# Mutating a minibinder against a DUF2187 protein

The target is a DUF2187 domain-containing protein from Lactobacillaceae.

Target sequence: MAELHVGDVVTAKKFGPFEHDFGGELEKVYENSALVLIDDYNDGDSMTVSEMNRRAVVKNDDITVIKAAPVPEPDPEEETDEDDDKK

Starting binder: NEEEDLDKKFKNFDEIANFAYRRARRIMRELGLPMEPSRLFAIVQFLILALAKGMSPREAAKIAAESSEEELERRAEEVAQ

A model of the two together, with the target as the first chain:
Amino acid sequence: MAELHVGDVVTAKKFGPFEHDFGGELEKVYENSALVLIDDYNDGDSMTVSEMNRRAVVKNDDITVIKAAPVPEPDPEEETDEDDDKK
Amino acid sequence: NEEEDLDKKFKNFDEIANFAYRRARRIMRELGLPMEPSRLFAIVQFLILALAKGMSPREAAKIAAESSEEELERRAEEVAQ
């Protein structure tokens, strides 16, 4: 089973007032749902997205992670790829 | 009607969500507030989370109608614990 984390980039199955699947980044994770900050949606849902402040509470079963959140780094490896003397 | 909705028993999350989206708009209209997205969603979020935790629709709707946006955000976090 996939575990959800704040910052995961996800897609969500349409439900309620949303007529199409949509995507975004998880802003909060709850026991059985998550708050999605929507940044990818069908134009047919534009009014709904605007009215819902670009957010949706989506049940976990309907969320698919497409890119896992960056892990808070214990080290700077992601910033120091290799060039150590500024060639 | 609205009284029947306040006594509803929910079978699943989808029913909870459908209720929350409808009731939030009704609450905003009853308060005479402009339909501002930030407050509208604060109500939706609180209703969904509270109902999922077993709060009655009548109690959840009352709290949503009586609480400020900031209070609703805090209450949503509290009920989601």

All structures and binding effects here come from computation, not measurement.

## P57A

Binder P57, in helix 3, has no lasting contact with the target. Does P57A sacrifice binding strength?

No, predicted strength is preserved. Alanine also stays clear of the target, which probably explains why little changes. The starting design remains the current lead.

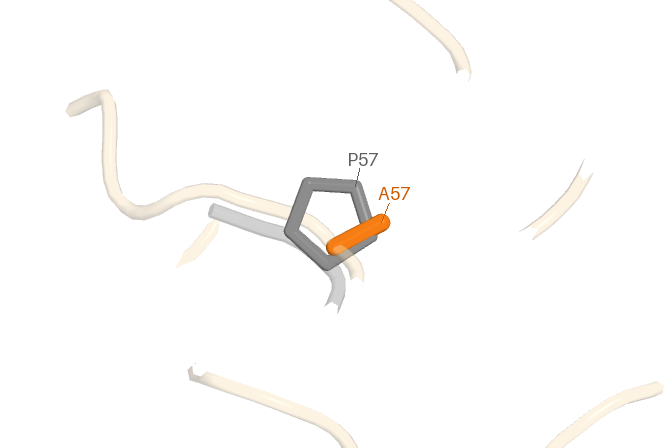
P57A, with no target residue near enough to draw; close-ups show old side chains in gray, new ones in orange and target residues in blue. In every panel, a dashed line is a polar contact in that particular model; only those that persist from model to model count as bonds in the text.

## F13Q/A17T/P37K

In binder helix 1, F13 rests against target S33, V57, V58 and K59, and A17 against target F15. P37, in helix 2, meets target S50, E51 and N53. After F13Q/A17T/P37K, does the binder attach better than before?

No, it is predicted to attach far less well, and it cannot be placed reliably on the target. Making these nonpolar side chains polar plausibly spoils their packing, but no single mutation can be blamed.

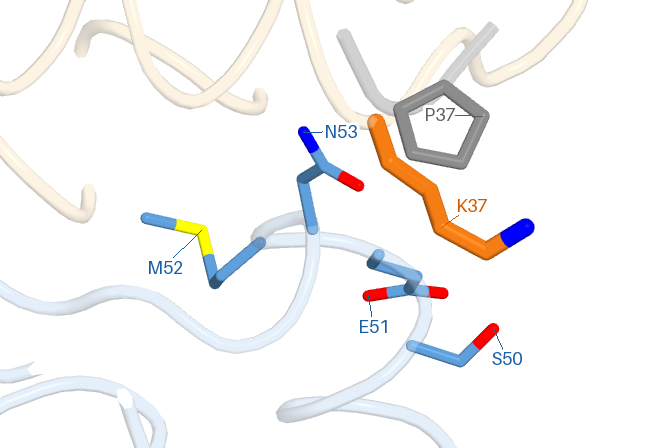
P37K beside target S50, E51, M52 and N53.

## D14I

D14, in binder helix 1, forms a salt bridge with target K59 but lies near the like charge of target D62. Which direction does binding move with D14I?

Downward, in the prediction. Isoleucine finds no steady partner, and packing shifts at other binder positions. Losing the salt bridge may cost more than removing the repulsion saves.

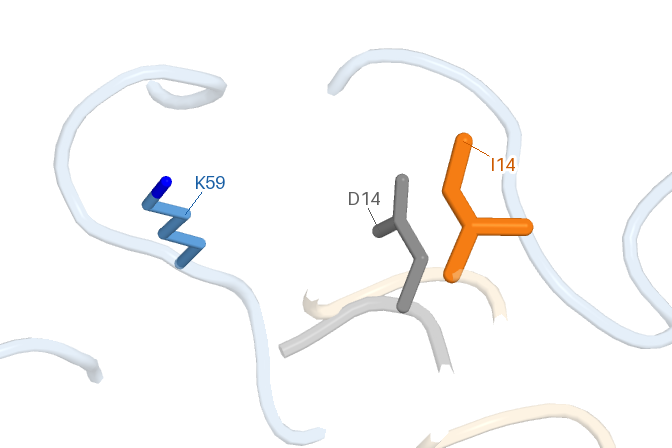
D14I beside target K59.

## L40R

L40, in binder helix 2, lies against target E51 and M52. Does L40R leave the candidate binding better or worse than the current lead?

Neither; predicted binding looks about equal. Arginine keeps both contacts and adds a hydrogen bond to the backbone of target E51. Its long hydrocarbon stem probably stands in for leucine. The mutation is not kept.

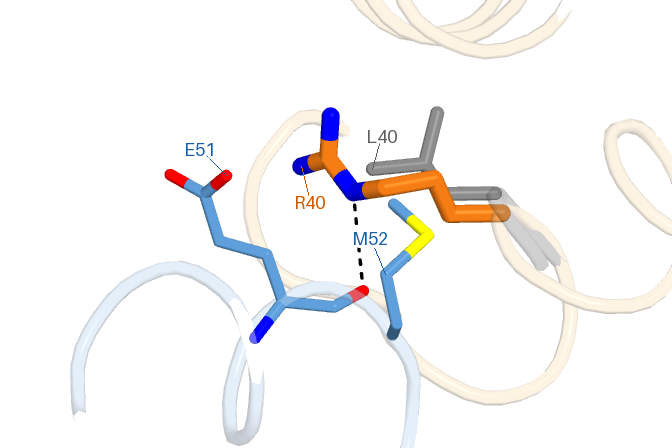
L40R beside target E51 and M52.

## R25P

R25, in binder helix 1, makes a salt bridge with target E51. After R25P, does the binder bind more or less avidly?

Apparently neither; computed binding looks unchanged. Proline loses the bridge, while binder V44 gains contact with target M52. The bridge may be worth little, or the new packing may offset its loss. R25 stays.

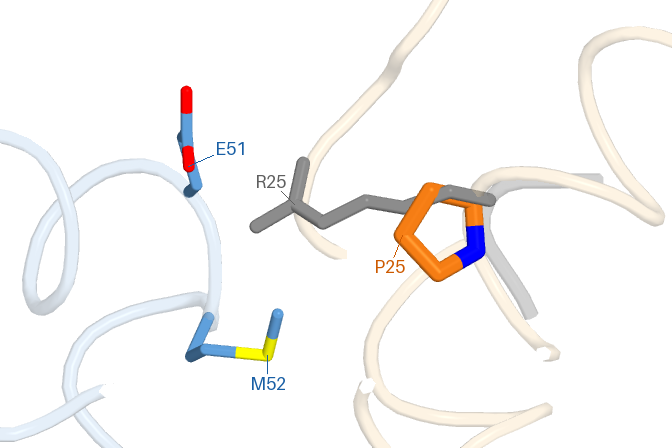
R25P beside target E51 and M52.

## Y21T

Y21, in binder helix 1, leans on target F15, P17 and M52. Does Y21T make the binder bind better?

Yes, predicted binding goes up, and this candidate becomes the current lead. Threonine still touches target P17 and M52. Binder F13 now reaches target F15, binder N18 meets target G16, and binder D14 hydrogen-bonds to that glycine's backbone and is no longer close to target D62. The smaller side chain seems to let helix 1 settle against this target loop, although contacts with target S33 and S50 lapse.

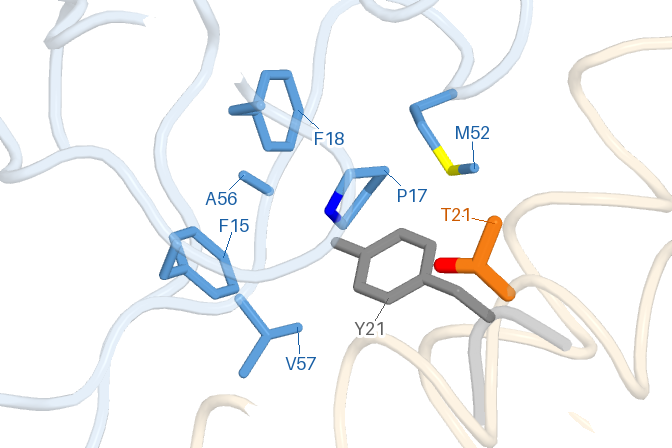
Y21T among target F15, P17, F18, M52, A56 and V57.

## L33E

L33 sits in a binder loop without a steady target partner. Does L33E sacrifice binding strength?

No, modelled strength is preserved. Glutamate does not engage the target either, so its charge probably matters little to the interface. The current lead is unchanged.

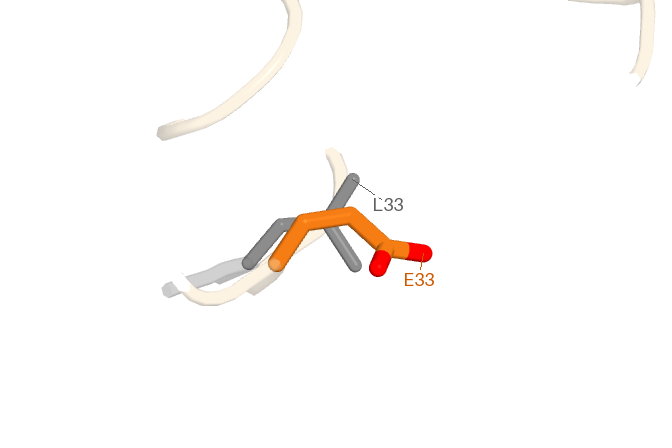
L33E, with no target residue near enough to draw.

## D14L

In the current lead, D14 hydrogen-bonds to the backbone of target G16. Can you say whether the binder attaches better after D14L?

It is predicted to attach much less well, and no dependable bound arrangement emerges. Leucine is close to aspartate in shape, but its side chain cannot accept a hydrogen bond. Together with D14I, this suggests that the position needs aspartate's polar chemistry.

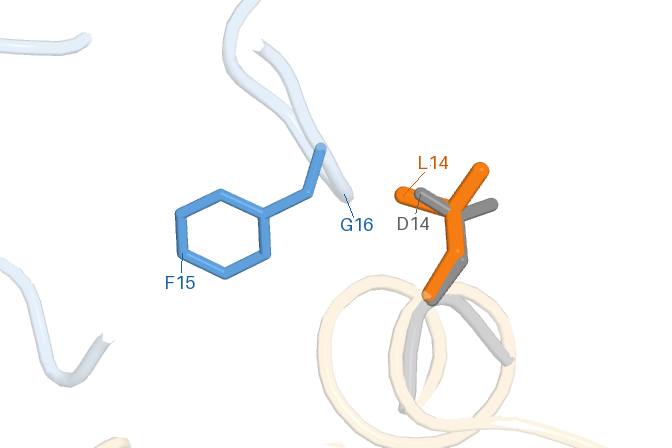
D14L laid onto the earlier design's pose, beside target F15 and G16.

## D14M/R25H/K53R

Binder D14 bonds to the target G16 backbone, while binder R25 and K53, the latter in helix 2, form salt bridges with target E51 and E31 respectively. Which direction does binding move with D14M/R25H/K53R?

Sharply downward, by prediction, and the complex is too uncertain for its contacts to be read. Another nonpolar residue at position 14 is the natural suspect, though the other mutations may contribute.

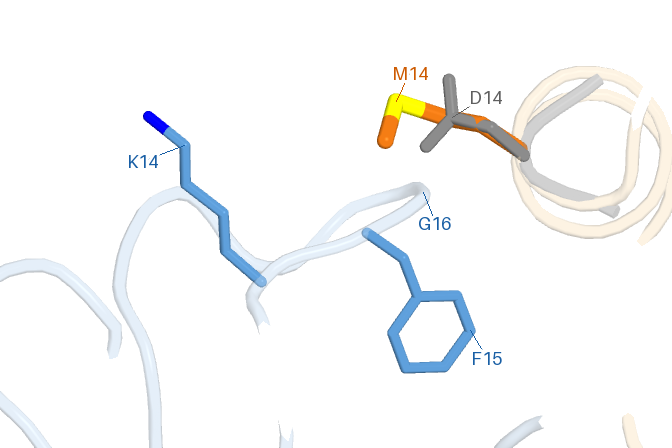
D14M laid onto the earlier design's pose, beside target K14, F15 and G16.

## F41W

F41, in binder helix 2, nestles among target L35, M52, R55 and A56. Does F41W leave binding better or worse than in the current lead?

Worse, as computed. Tryptophan keeps those neighbours and adds target N53 and V57, while binder Q45 loses its contact with V57. The larger ring may crowd a site that phenylalanine already fills: touching more residues need not mean fitting better.

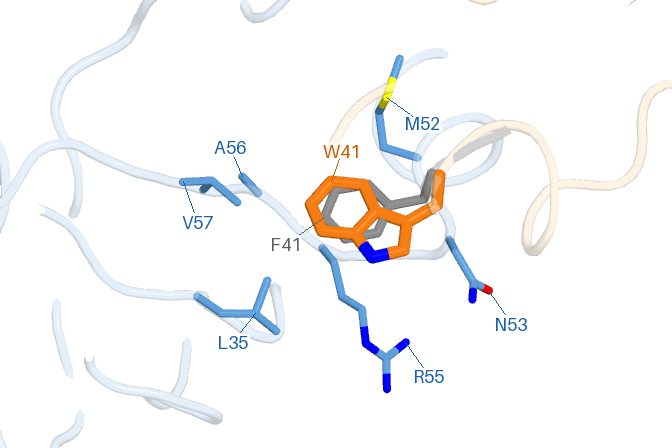
F41W among target L35, M52, N53, R55, A56 and V57.

## F13W

Binder F13 now lies against target F15, V57, V58 and K59. After F13W, does the binder bind more or less avidly?

More avidly, the prediction suggests, and W13 joins T21 in the current lead. Tryptophan retains those contacts, reaches target S33 and hydrogen-bonds to the backbone of target V57. This site appears to have both room for a broader ring and a partner for the ring NH that phenylalanine lacks.

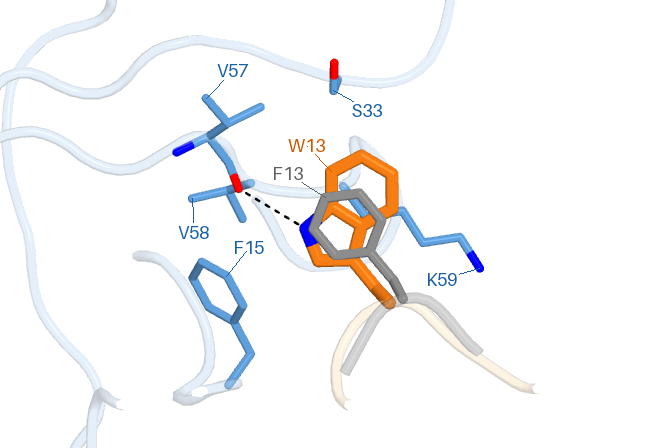
F13W among target F15, S33, V57, V58 and K59.

## Q45E

Q45, in binder helix 2, hydrogen-bonds to target Y30 and touches target V57. Does Q45E sacrifice binding strength?

No, predicted strength holds. Glutamate keeps both interactions, probably because it has the same reach and can also accept a bond from tyrosine's hydroxyl. Binder E77 stops packing against target K28. This candidate is not carried forward.

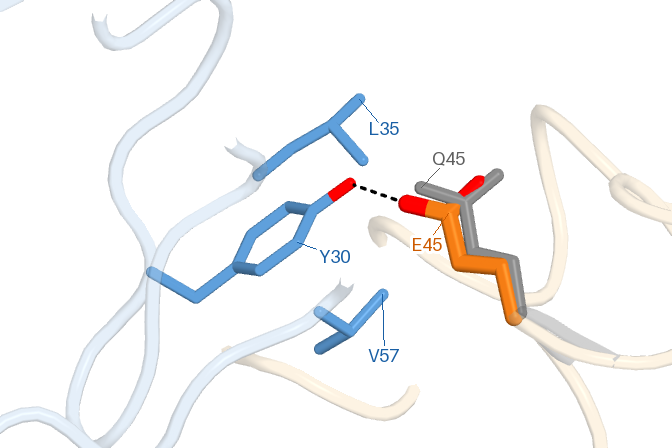
Q45E beside target Y30, L35 and V57.

## T21Y

Binder T21 at this stage touches only target M52. With T21Y restoring the original tyrosine, does the binder attach better than before?

No, it is expected to attach less well. Tyrosine also touches only M52, and binder L40 loses contact with target E51. The smaller residue thus seems preferable with either ring at position 13, perhaps because extra bulk hinders the seating of the helices.

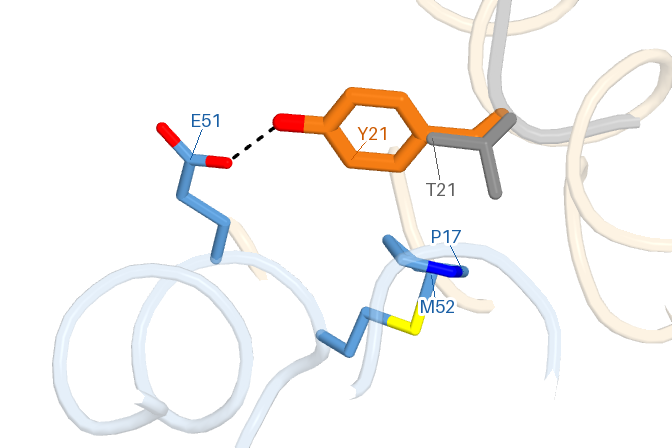
T21Y beside target P17, E51 and M52.

## N18L

N18, in binder helix 1, rests on target G16. Which direction does binding move with N18L?

Nowhere; predicted binding stays flat. Leucine rests on the same glycine, while binder I48 slips away from target V57. The glycine contact apparently does not depend on asparagine's amide. The current lead keeps N18.

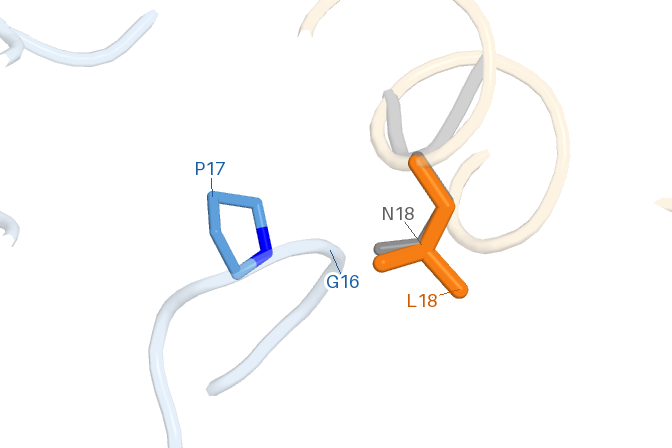
N18L beside target G16 and P17.

## R23Q/Q45E/Q81N

Binder R23, in helix 1, has no steady target partner. Binder Q45 engages target Y30 and V57, and the binder's last residue, Q81, only grazes target E31. Does R23Q/Q45E/Q81N leave binding better or worse than in the current lead?

Better, by prediction, and all three mutations are carried forward. N81 hydrogen-bonds to the backbone of target E31, E45 keeps the glutamine's contacts, and Q23 stays off the target. Packing lapses between binder I48 and target V57, and between binder E77 and target K28. Since Q45E alone changes little, the new terminal bond is a plausible explanation, but Q81N is not tested by itself.

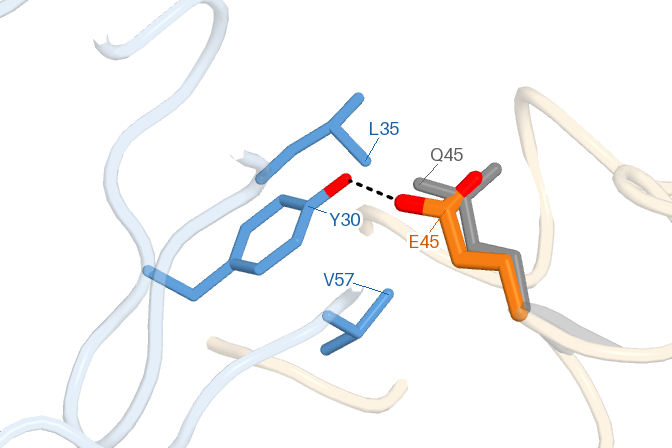
Q45E with target Y30, L35 and V57.

## W13F/T21Y/N81Q

Binder W13 packs around target V57 and bonds to its backbone, T21 touches target M52, and N81 bonds to the target E31 backbone. After the reversions W13F/T21Y/N81Q, does the binder bind more or less avidly?

Far less avidly, according to the model. Both backbone bonds vanish. Y21 spreads over target F15, P17 and M52, while binder D14 and N18 let go of target G16, and D14 again sits near target D62. A new salt bridge from binder E45 to target K28 does not appear to compensate. Helix 1 seems to return to its starting placement, though the loss cannot be divided among the mutations.

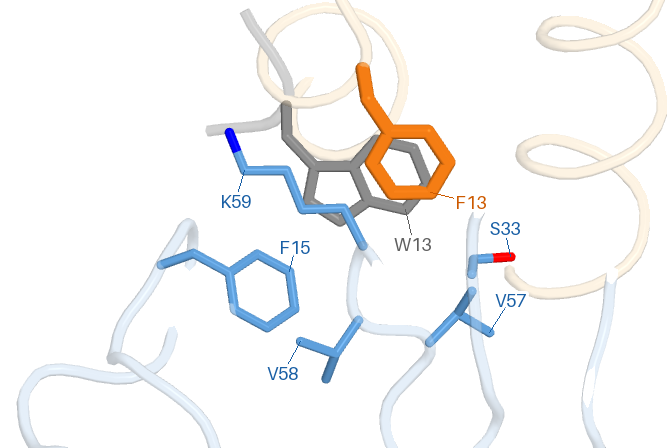
W13F among target F15, S33, V57, V58 and K59.

## W13L/E45L/A80E

Binder W13 covers target F15, S33 and V57 through K59, and E45 hydrogen-bonds to target Y30. A80, in binder helix 4, touches that tyrosine and shares a backbone-to-backbone hydrogen bond with target E31. Does W13L/E45L/A80E make the binder bind better?

No, predicted binding is much worse. L13 gives up target S33 and V57, backbone bond included, and L45 keeps its packing but cannot bond to Y30. E80 bonds to the target E31 backbone yet brings like charges together, and binder N81 loses its own bond there. Lost hydrogen bonds and repulsion probably share the blame.

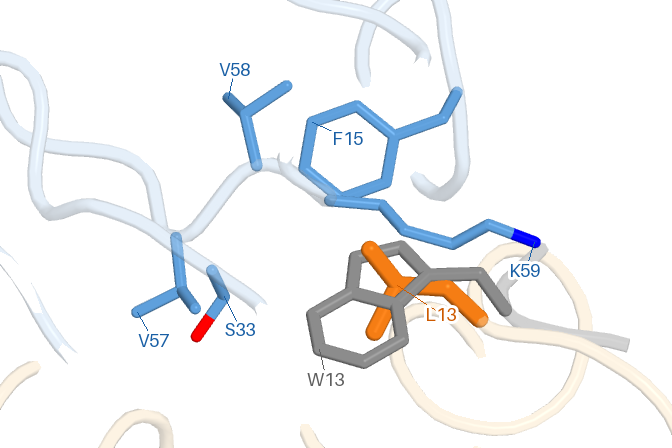
W13L among target F15, S33, V57, V58 and K59.

## R25Y/K53N/A80F

Binder R25 and K53 pair with target E51 and E31 respectively, while binder A80 sits against target Y30 and E31. Does R25Y/K53N/A80F sacrifice binding strength?

Yes, a great deal of predicted strength is lost. None of the new residues holds a target contact, binder T21 leaves target M52, and binder N81 loses its bond to target E31. Because R25P is tolerated earlier, disruption around E31 seems the likelier cause, although a bulky tyrosine at position 25 could also interfere.

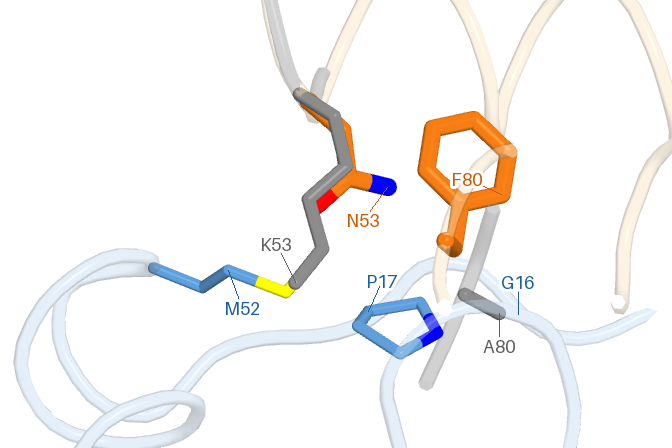
A80F and K53N, with the old binder laid onto the new pose and target G16, P17 and M52 drawn.

## The design with F13W/Y21T/R23Q/Q45E/Q81N

The best design overall carries these five mutations. It is predicted to bind far better than the starting binder, and its interface is modelled with confidence.

Final sequence: NEEEDLDKKFKNWDEIANFATRQARRIMRELGLPMEPSRLFAIVEFLILALAKGMSPREAAKIAAESSEEELERRAEEVAN

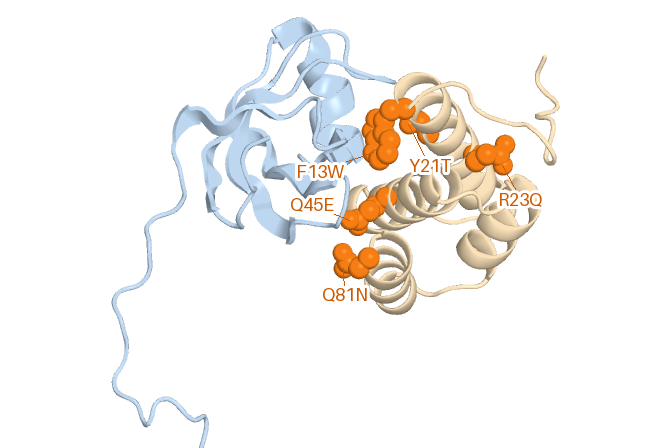
The whole final complex, with the target in pale blue, the binder in pale orange and the side chains that differ from the start as orange spheres.

## What this target wants from a binder

The predictions favor nonpolar packing on target F15, M52 and V57, supported by hydrogen bonds to the target's backbone. On binder helix 1, that means tryptophan at 13 to cover the strand around target V57 and bond to it, aspartate at 14 to reach target G16, and a small residue such as threonine at 21.

On binder helix 2, they favor phenylalanine at 41 against target L35 and M52, while either glutamine or glutamate at 45 supplies a bond to target Y30. Around target E31, the favored binder combination is lysine at 53, alanine at 80 and asparagine at 81, though the evidence for these comes only from combined mutations.

The predictions argue against nonpolar replacements for binder D14, tyrosine at 21 and tryptophan at 41. More tentatively, they also argue against glutamine or leucine at 13 and a bulky or acidic residue at 80. The single mutations tried at binder positions 18, 25, 33, 40 and 57 change little, even where they add a hydrogen bond or remove a salt bridge.